Side-chain replacements in a nanobody against a RelE/ParE family toxin

The target is a type II toxin-antitoxin system RelE/ParE family toxin from Sphingomonas sp.

Target sequence: MKIVWTPVAEVDRDRIWMFLAEQSVVGADKVEARLHQRLESLRGVPRQGRPIAEGRRELSIPDIQLRVIYRIAPEENAVRILRLWSTRQNREGP

Starting nanobody, numbered sequentially along the chain: QVQLVESGGGLVQVGGSLRLSCVVSGSIDDNYRLGWYRQAPGKRREMVADIGSAGGAYYAGSVKGRFTISRDNAKKTSYLQMNNVKPEDTGVYYCRLLGAGIYWGQGTQVTVSS

Everything said here about structures and binding comes from computational prediction, not measurement.

The first candidate, D29S/I102E, ranks better than the starting design and becomes the running best. Binder D29, in CDR1, forms a salt bridge with target R43 but also lies near the like-charged E40, and serine gives up both interactions. Binder position 102, in CDR3, has no consistent contact as either residue. Relief of charge repulsion may outweigh the lost salt bridge, although the two replacements cannot be separated.

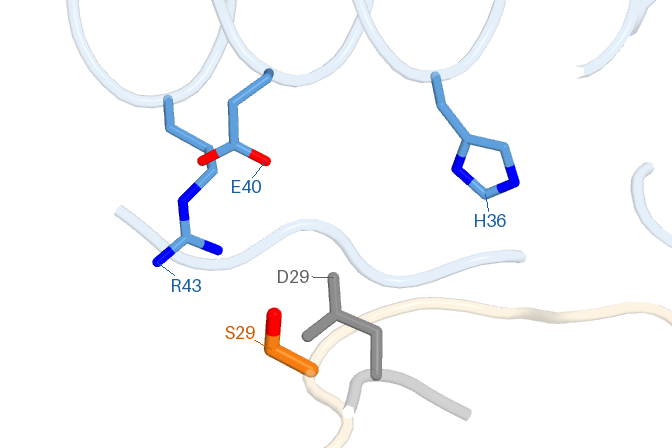
Binder replacement D29S is shown near target H36, E40 and R43, with the old side chain gray, the new one orange and target residues blue, as in all close-ups. Each close-up shows one of several predicted models, with close polar atoms joined by dashes; the description keeps to bonds found in a majority of the models.

With G52F/L98F, predicted binding is far weaker. In the running best, G52 of CDR2 just grazes target D14, while L98 of CDR3 rests against target D29 and E32. The candidate has no reliable binding arrangement. Either aromatic ring could crowd the interface, particularly the one replacing a glycine.

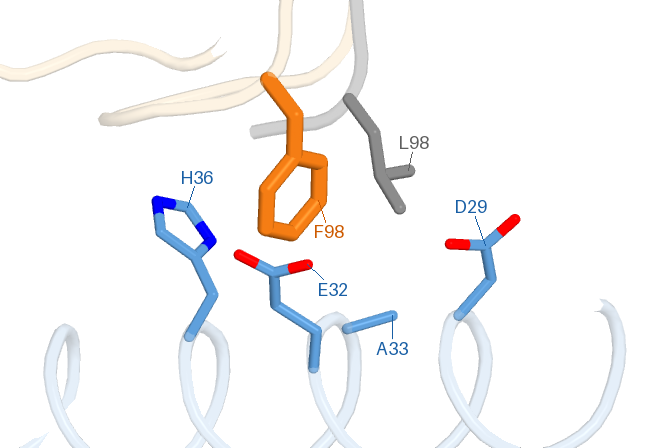
Binder replacement L98F is shown with target D29, E32, A33 and H36.

G99N leaves predicted affinity about level and is not retained. In CDR3, the backbone hydrogen bond from G99 to target H36 gives way to asparagine packing against the same histidine. Binder S53 gains a hydrogen bond to target E10, while binder E102 approaches the like-charged target D29. These gains and losses may cancel.

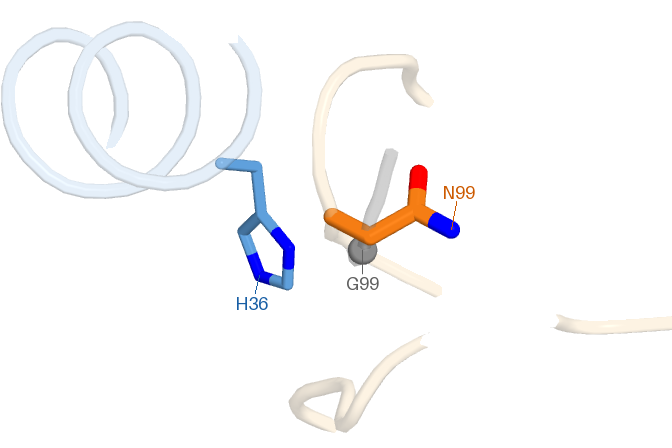
Binder replacement G99N is shown beside target H36.

R33N/G52I ranks far worse. Binder R33, in CDR1, forms a salt bridge with target D14 and lies against W17 and E32. Asparagine has neither the charge nor the reach of arginine, and isoleucine adds branched bulk at position 52, also near target D14. The complex cannot be modelled with confidence, and either replacement could be responsible.

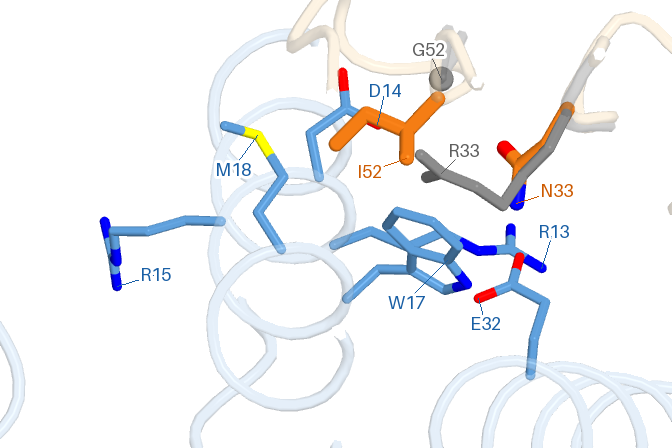
Binder replacements R33N/G52I, overlaid on the earlier design's pose, are shown with target R13, D14, R15, W17, M18 and E32.

Predicted affinity falls sharply for R33T/Y58F, and the nanobody's placement becomes uncertain. Threonine cannot reproduce the salt bridge from R33 to target D14. Binder Y58, in CDR2, covers target W17, A21 and V25 and forms a hydrogen bond to the A21 backbone. Phenylalanine keeps the ring but lacks the hydroxyl, so the candidate removes polar groups at separate anchoring points.

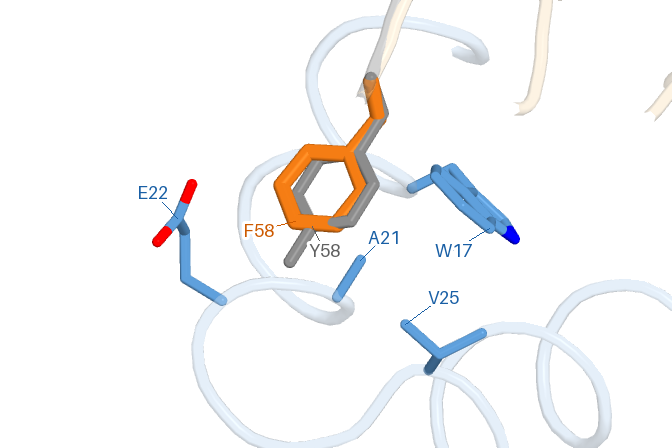
Binder replacement Y58F, overlaid on the earlier design's pose, is shown with target W17, A21, E22 and V25.

The candidate R33D/A54N also ranks far worse, with no dependable model of the complex. Aspartate reverses the charge facing target D14, presumably turning attraction into repulsion. Binder A54, in CDR2, fits against target E10, V11 and D14 and makes a backbone hydrogen bond to D14. A larger, polar asparagine may also disturb that fit.

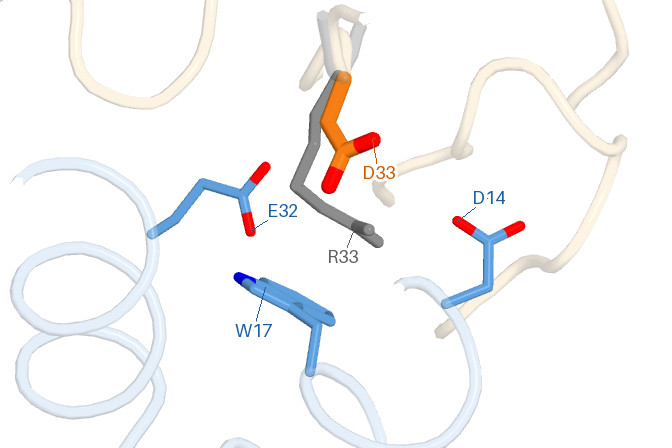
Binder replacement R33D, overlaid on the earlier design's pose, is shown with target D14, W17 and E32.

For G52R/L98H, predicted binding is much weaker. Arginine might seem a good partner for target D14, but it must occupy a position that held only glycine. Histidine meanwhile puts a polar ring where leucine meets target D29 and E32. No trustworthy arrangement emerges, so crowding is only a possible explanation.

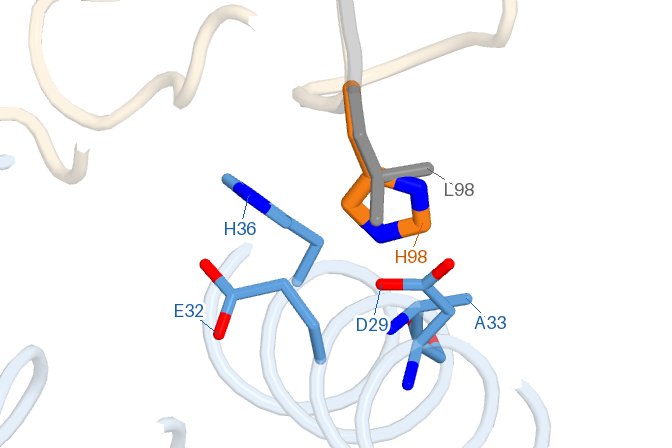
Binder replacement L98H, overlaid on the earlier design's pose, is shown with target D29, E32, A33 and H36.

Y58F/A100L ranks worse. F58 contacts target A21, E22 and V25 but loses the tyrosine's contact with W17 and its hydrogen bond to A21. In CDR3, L100 packs against target H36, which alanine only brushes. Binder L98 shifts from target D29 and E32 to W17, and binder S53 loses its backbone hydrogen bond to target D14. New hydrogen bonds from binder N31 and D50 apparently do not compensate. Because Y58F permits a defined complex here, R33T is the likelier source of the disruption in R33T/Y58F.

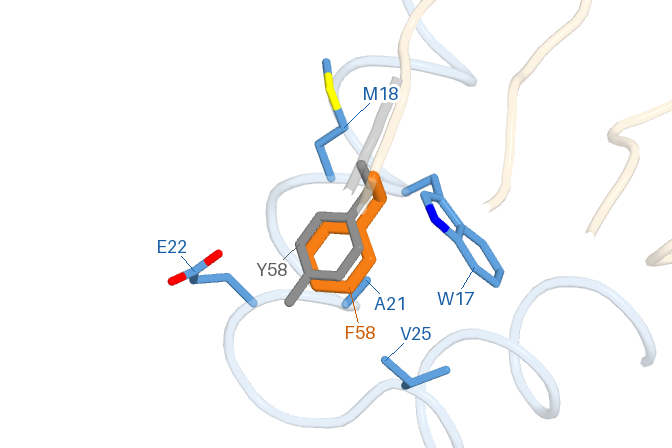
Binder replacement Y58F is shown with target W17, M18, A21, E22 and V25.

With N31Y, predicted affinity rises, and the candidate becomes the running best. In CDR1, N31 touches target W5 and forms a hydrogen bond to E10. Tyrosine instead lies against target R13 and forms a hydrogen bond to D14. Its ring offers a broad surface to the arginine while its hydroxyl suits the carboxylate, which plausibly explains the gain despite the loss of the hydrogen bond between binder G99 and target H36.

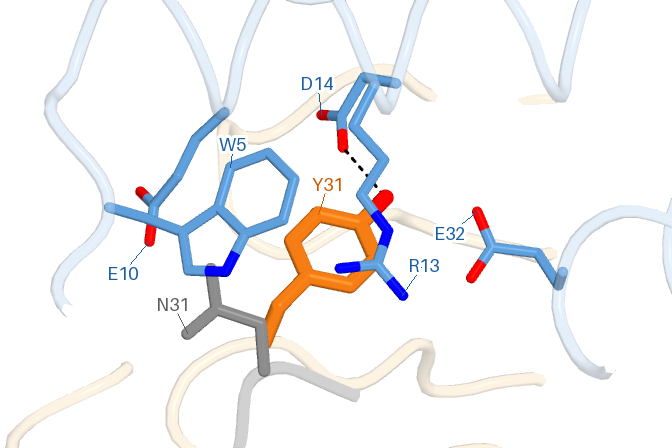
Binder replacement N31Y is shown with target W5, E10, R13, D14 and E32.

A54F/Y58W ranks far worse. F54 reaches target P7 and E10 but loses the alanine's contact with V11 and its backbone hydrogen bond to D14. Binder S53 and G55 lose their bonds to target D14 as well. W58 covers target W17, M18, A21 and V25, with a hydrogen bond to E22 in place of that to A21. The added bulk seems to pull CDR2 away from target D14, a loss that broader aromatic contact does not repay.

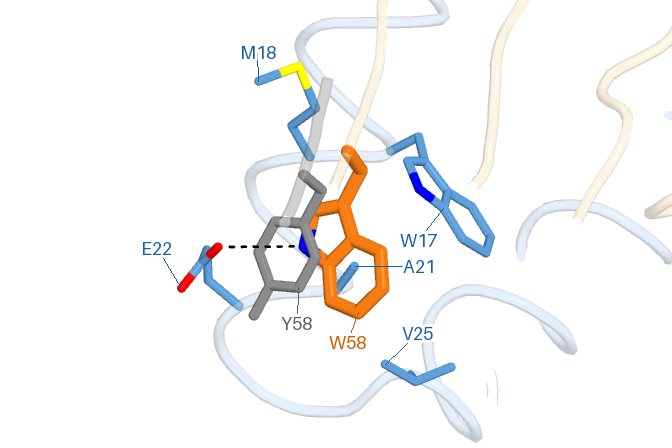
Binder replacement Y58W is shown with target W17, M18, A21, E22 and V25.

A54K/L98K produces a large fall in predicted affinity. K54 gains a salt bridge with target E10 and keeps its own backbone bond to D14, but the neighbouring binder residues S53 and G55 again lose theirs. K98 makes only slight contact with target D29 and none with E32. Complementary charge thus appears insufficient when the loop's fit and the leucine's packing deteriorate.

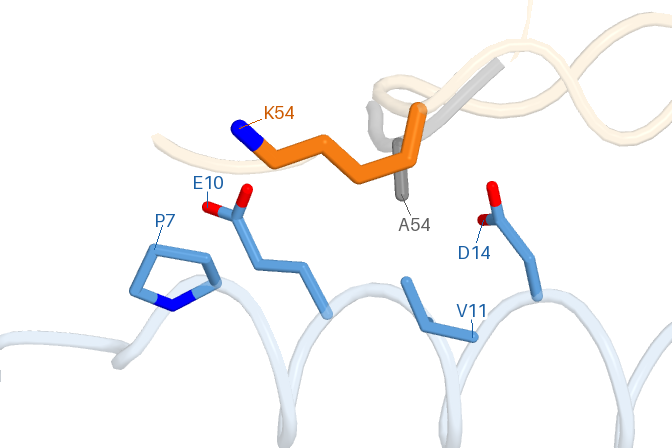
Binder replacement A54K is shown with target P7, E10, V11 and D14.

G52Y alone makes predicted binding far weaker and leaves the nanobody without a credible placement. Glycine makes only marginal contact with target D14, so its value probably lies in the room it leaves or the backbone shape it allows. This isolated replacement suggests that bulk at position 52 also contributes to the results with phenylalanine, isoleucine and arginine.

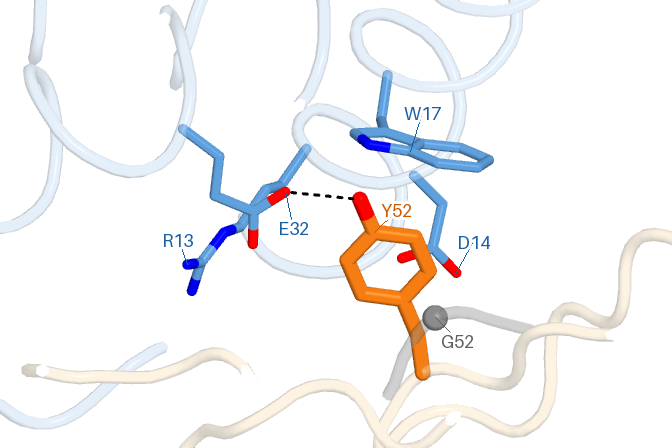
Binder replacement G52Y is shown with target R13, D14, W17 and E32.

R33T/S53Y ranks far worse. T33 has no lasting contact with the target, forfeiting the arginine's salt bridge to D14 and its packing against W17. In CDR2, Y53 keeps the serine's backbone bond to target D14 and adds contact with E10, while binder Y58 loses its bond to target A21. Removal of the arginine is the likelier cause, in line with the earlier candidates that lack it.

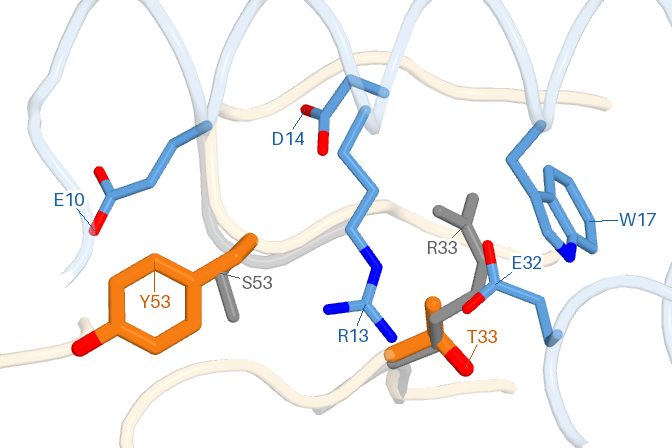
Binder replacements R33T/S53Y are shown with target E10, R13, D14, W17 and E32.

Predicted affinity is essentially unchanged by A57V, which is not carried forward. Both alanine and valine only skim target M18, suggesting that this CDR2 position contributes little directly. The adjacent binder Y58 gains contact with target V25 and loses its hydrogen bond to A21.

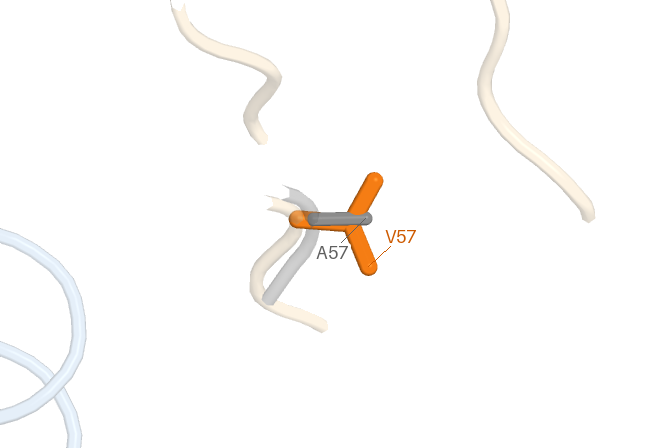
Binder replacement A57V is shown, with no target residue close enough to be drawn.

For D30G/G99P, predicted binding is stronger, and this candidate becomes the running best. Binder D30 lies loosely by target I3, W5 and E10, so glycine removes an acid near a glutamate at little cost in contact. P99 rests against target E32 and H36, where glycine only grazes H36, and may also stiffen CDR3. Binder Y31 extends its contacts to target W5 and E10, and binder Y58 to target V25. Either replacement, or both, may account for the gain.

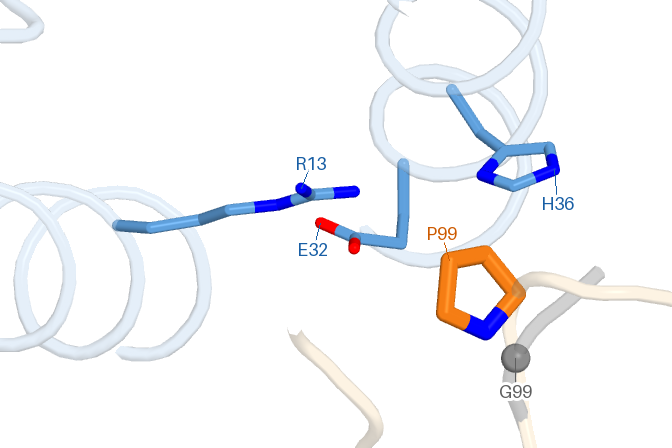
Binder replacement G99P is shown with target R13, E32 and H36.

D50N/S53I ranks worse. In CDR2, N50 meets target W17 as the aspartate does, and I53 keeps the backbone bond to target D14 while adding contact with E10. The losses occur elsewhere: binder Y58 no longer bonds to target A21, and binder R96 and L98 lose their respective salt bridge and packing with target D29. The local contacts do not explain these distant changes.

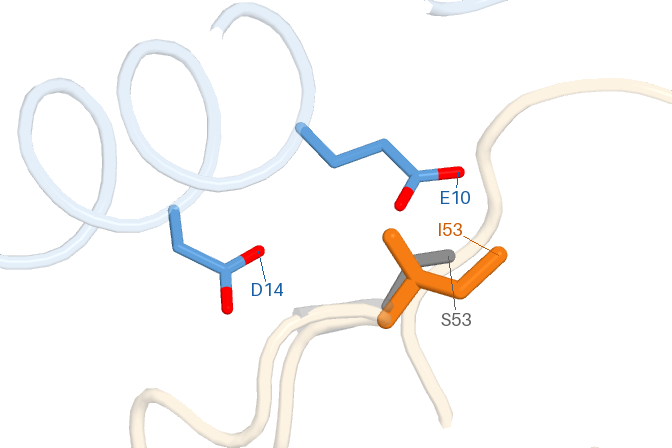
Binder replacement S53I is shown with target E10 and D14.

G55R ranks about the same, so the running best stands. Arginine retains the glycine's backbone hydrogen bond to target D14 without forming a salt bridge, and binder Y31 loses contact with target E10. This CDR2 position appears to work through its backbone and to tolerate a long side chain.

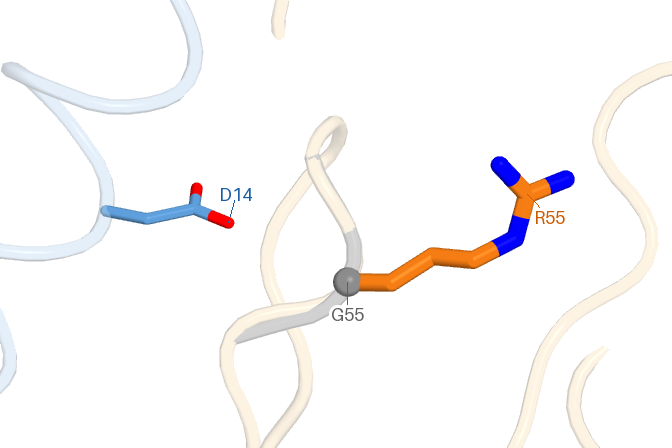
Binder replacement G55R is shown beside target D14.

Predicted affinity falls with Y31G. Glycine makes a backbone hydrogen bond to target R13 but gives up the tyrosine's packing against W5, E10 and R13 and its hydrogen bond to D14. Together with N31Y, this isolated replacement supports a direct contribution from the tyrosine side chain.

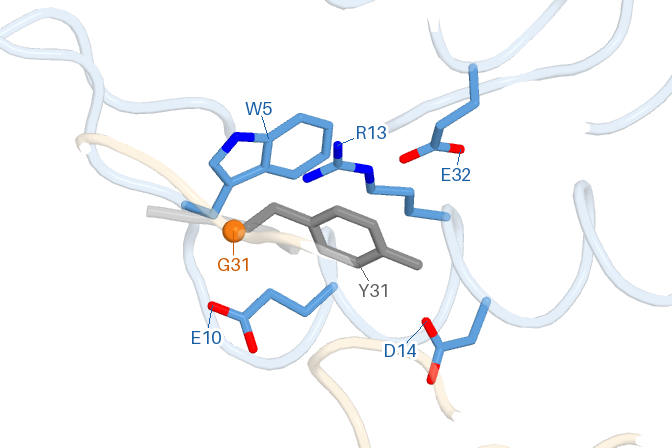
Binder replacement Y31G is shown with target W5, E10, R13, D14 and E32.

Y31L/G52S gives weaker predicted binding. Leucine retains contact with target W5 and E10 but not with R13 or D14. S52 is accommodated and forms a hydrogen bond to target D14, yet binder S53 loses its backbone bond to that residue and binder A54 leaves target E10 and V11. New contacts from binder S29, S53 and A100 seem not to offset these losses. Even serine may displace CDR2, though its effect is not separable from removal of the tyrosine.

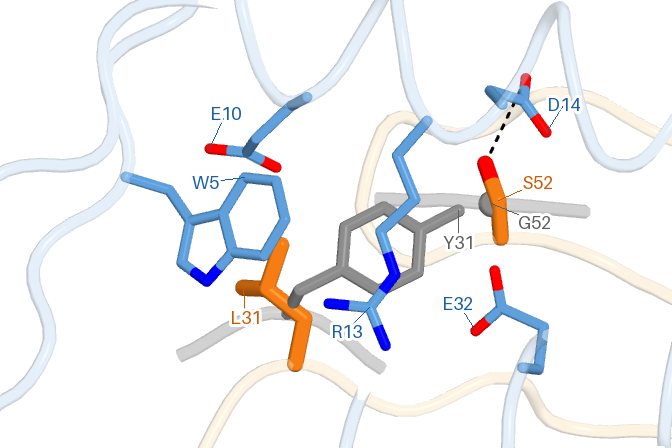
Binder replacements Y31L/G52S are shown with target W5, E10, R13, D14 and E32.

The best design overall carries D29S/D30G/N31Y/G99P/I102E. It ranks far better than the starting nanobody, and its interface is predicted with confidence.

Final sequence: QVQLVESGGGLVQVGGSLRLSCVVSGSISGYYRLGWYRQAPGKRREMVADIGSAGGAYYAGSVKGRFTISRDNAKKTSYLQMNNVKPEDTGVYYCRLLPAGEYWGQGTQVTVSS

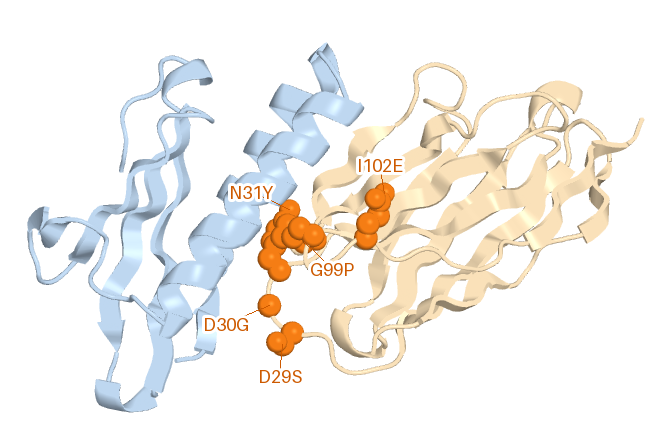
The whole final complex is shown with the target pale blue, the binder pale orange and the side chains that differ from the start as orange spheres.

The predictions favor a binder organized around D14 on the target's largely helical binding surface. That aspartate takes a salt bridge from binder R33, a hydrogen bond from Y31, and backbone hydrogen bonds from S53, A54, G55 and G56. The preferred binder residues are arginine at 33, tyrosine at 31 to cover target W5, E10 and R13, glycine at 52, and a small side chain such as alanine at 54. Target W17 is contacted by binder R33, D50, Y58 and framework residue M47, with tyrosine favored at 58 to span target A21 and V25 and bond to the A21 backbone. In CDR3, the favored set is R96 and L98 against target D29, with P99 against target E32 and H36.

The predictions disfavor removing binder R33 or Y31, placing bulk at 52, and enlarging 54 or replacing L98, although the evidence at 33, 54 and 98 comes only from paired replacements. Similarly paired evidence favors neutral residues over aspartates at binder positions 29 and 30, near acidic target residues. Binder positions 55 and 57 tolerate the larger side chains tested without predicted benefit, and a new salt bridge or larger ring is not expected to help if it disturbs the hydrogen bonds around target D14.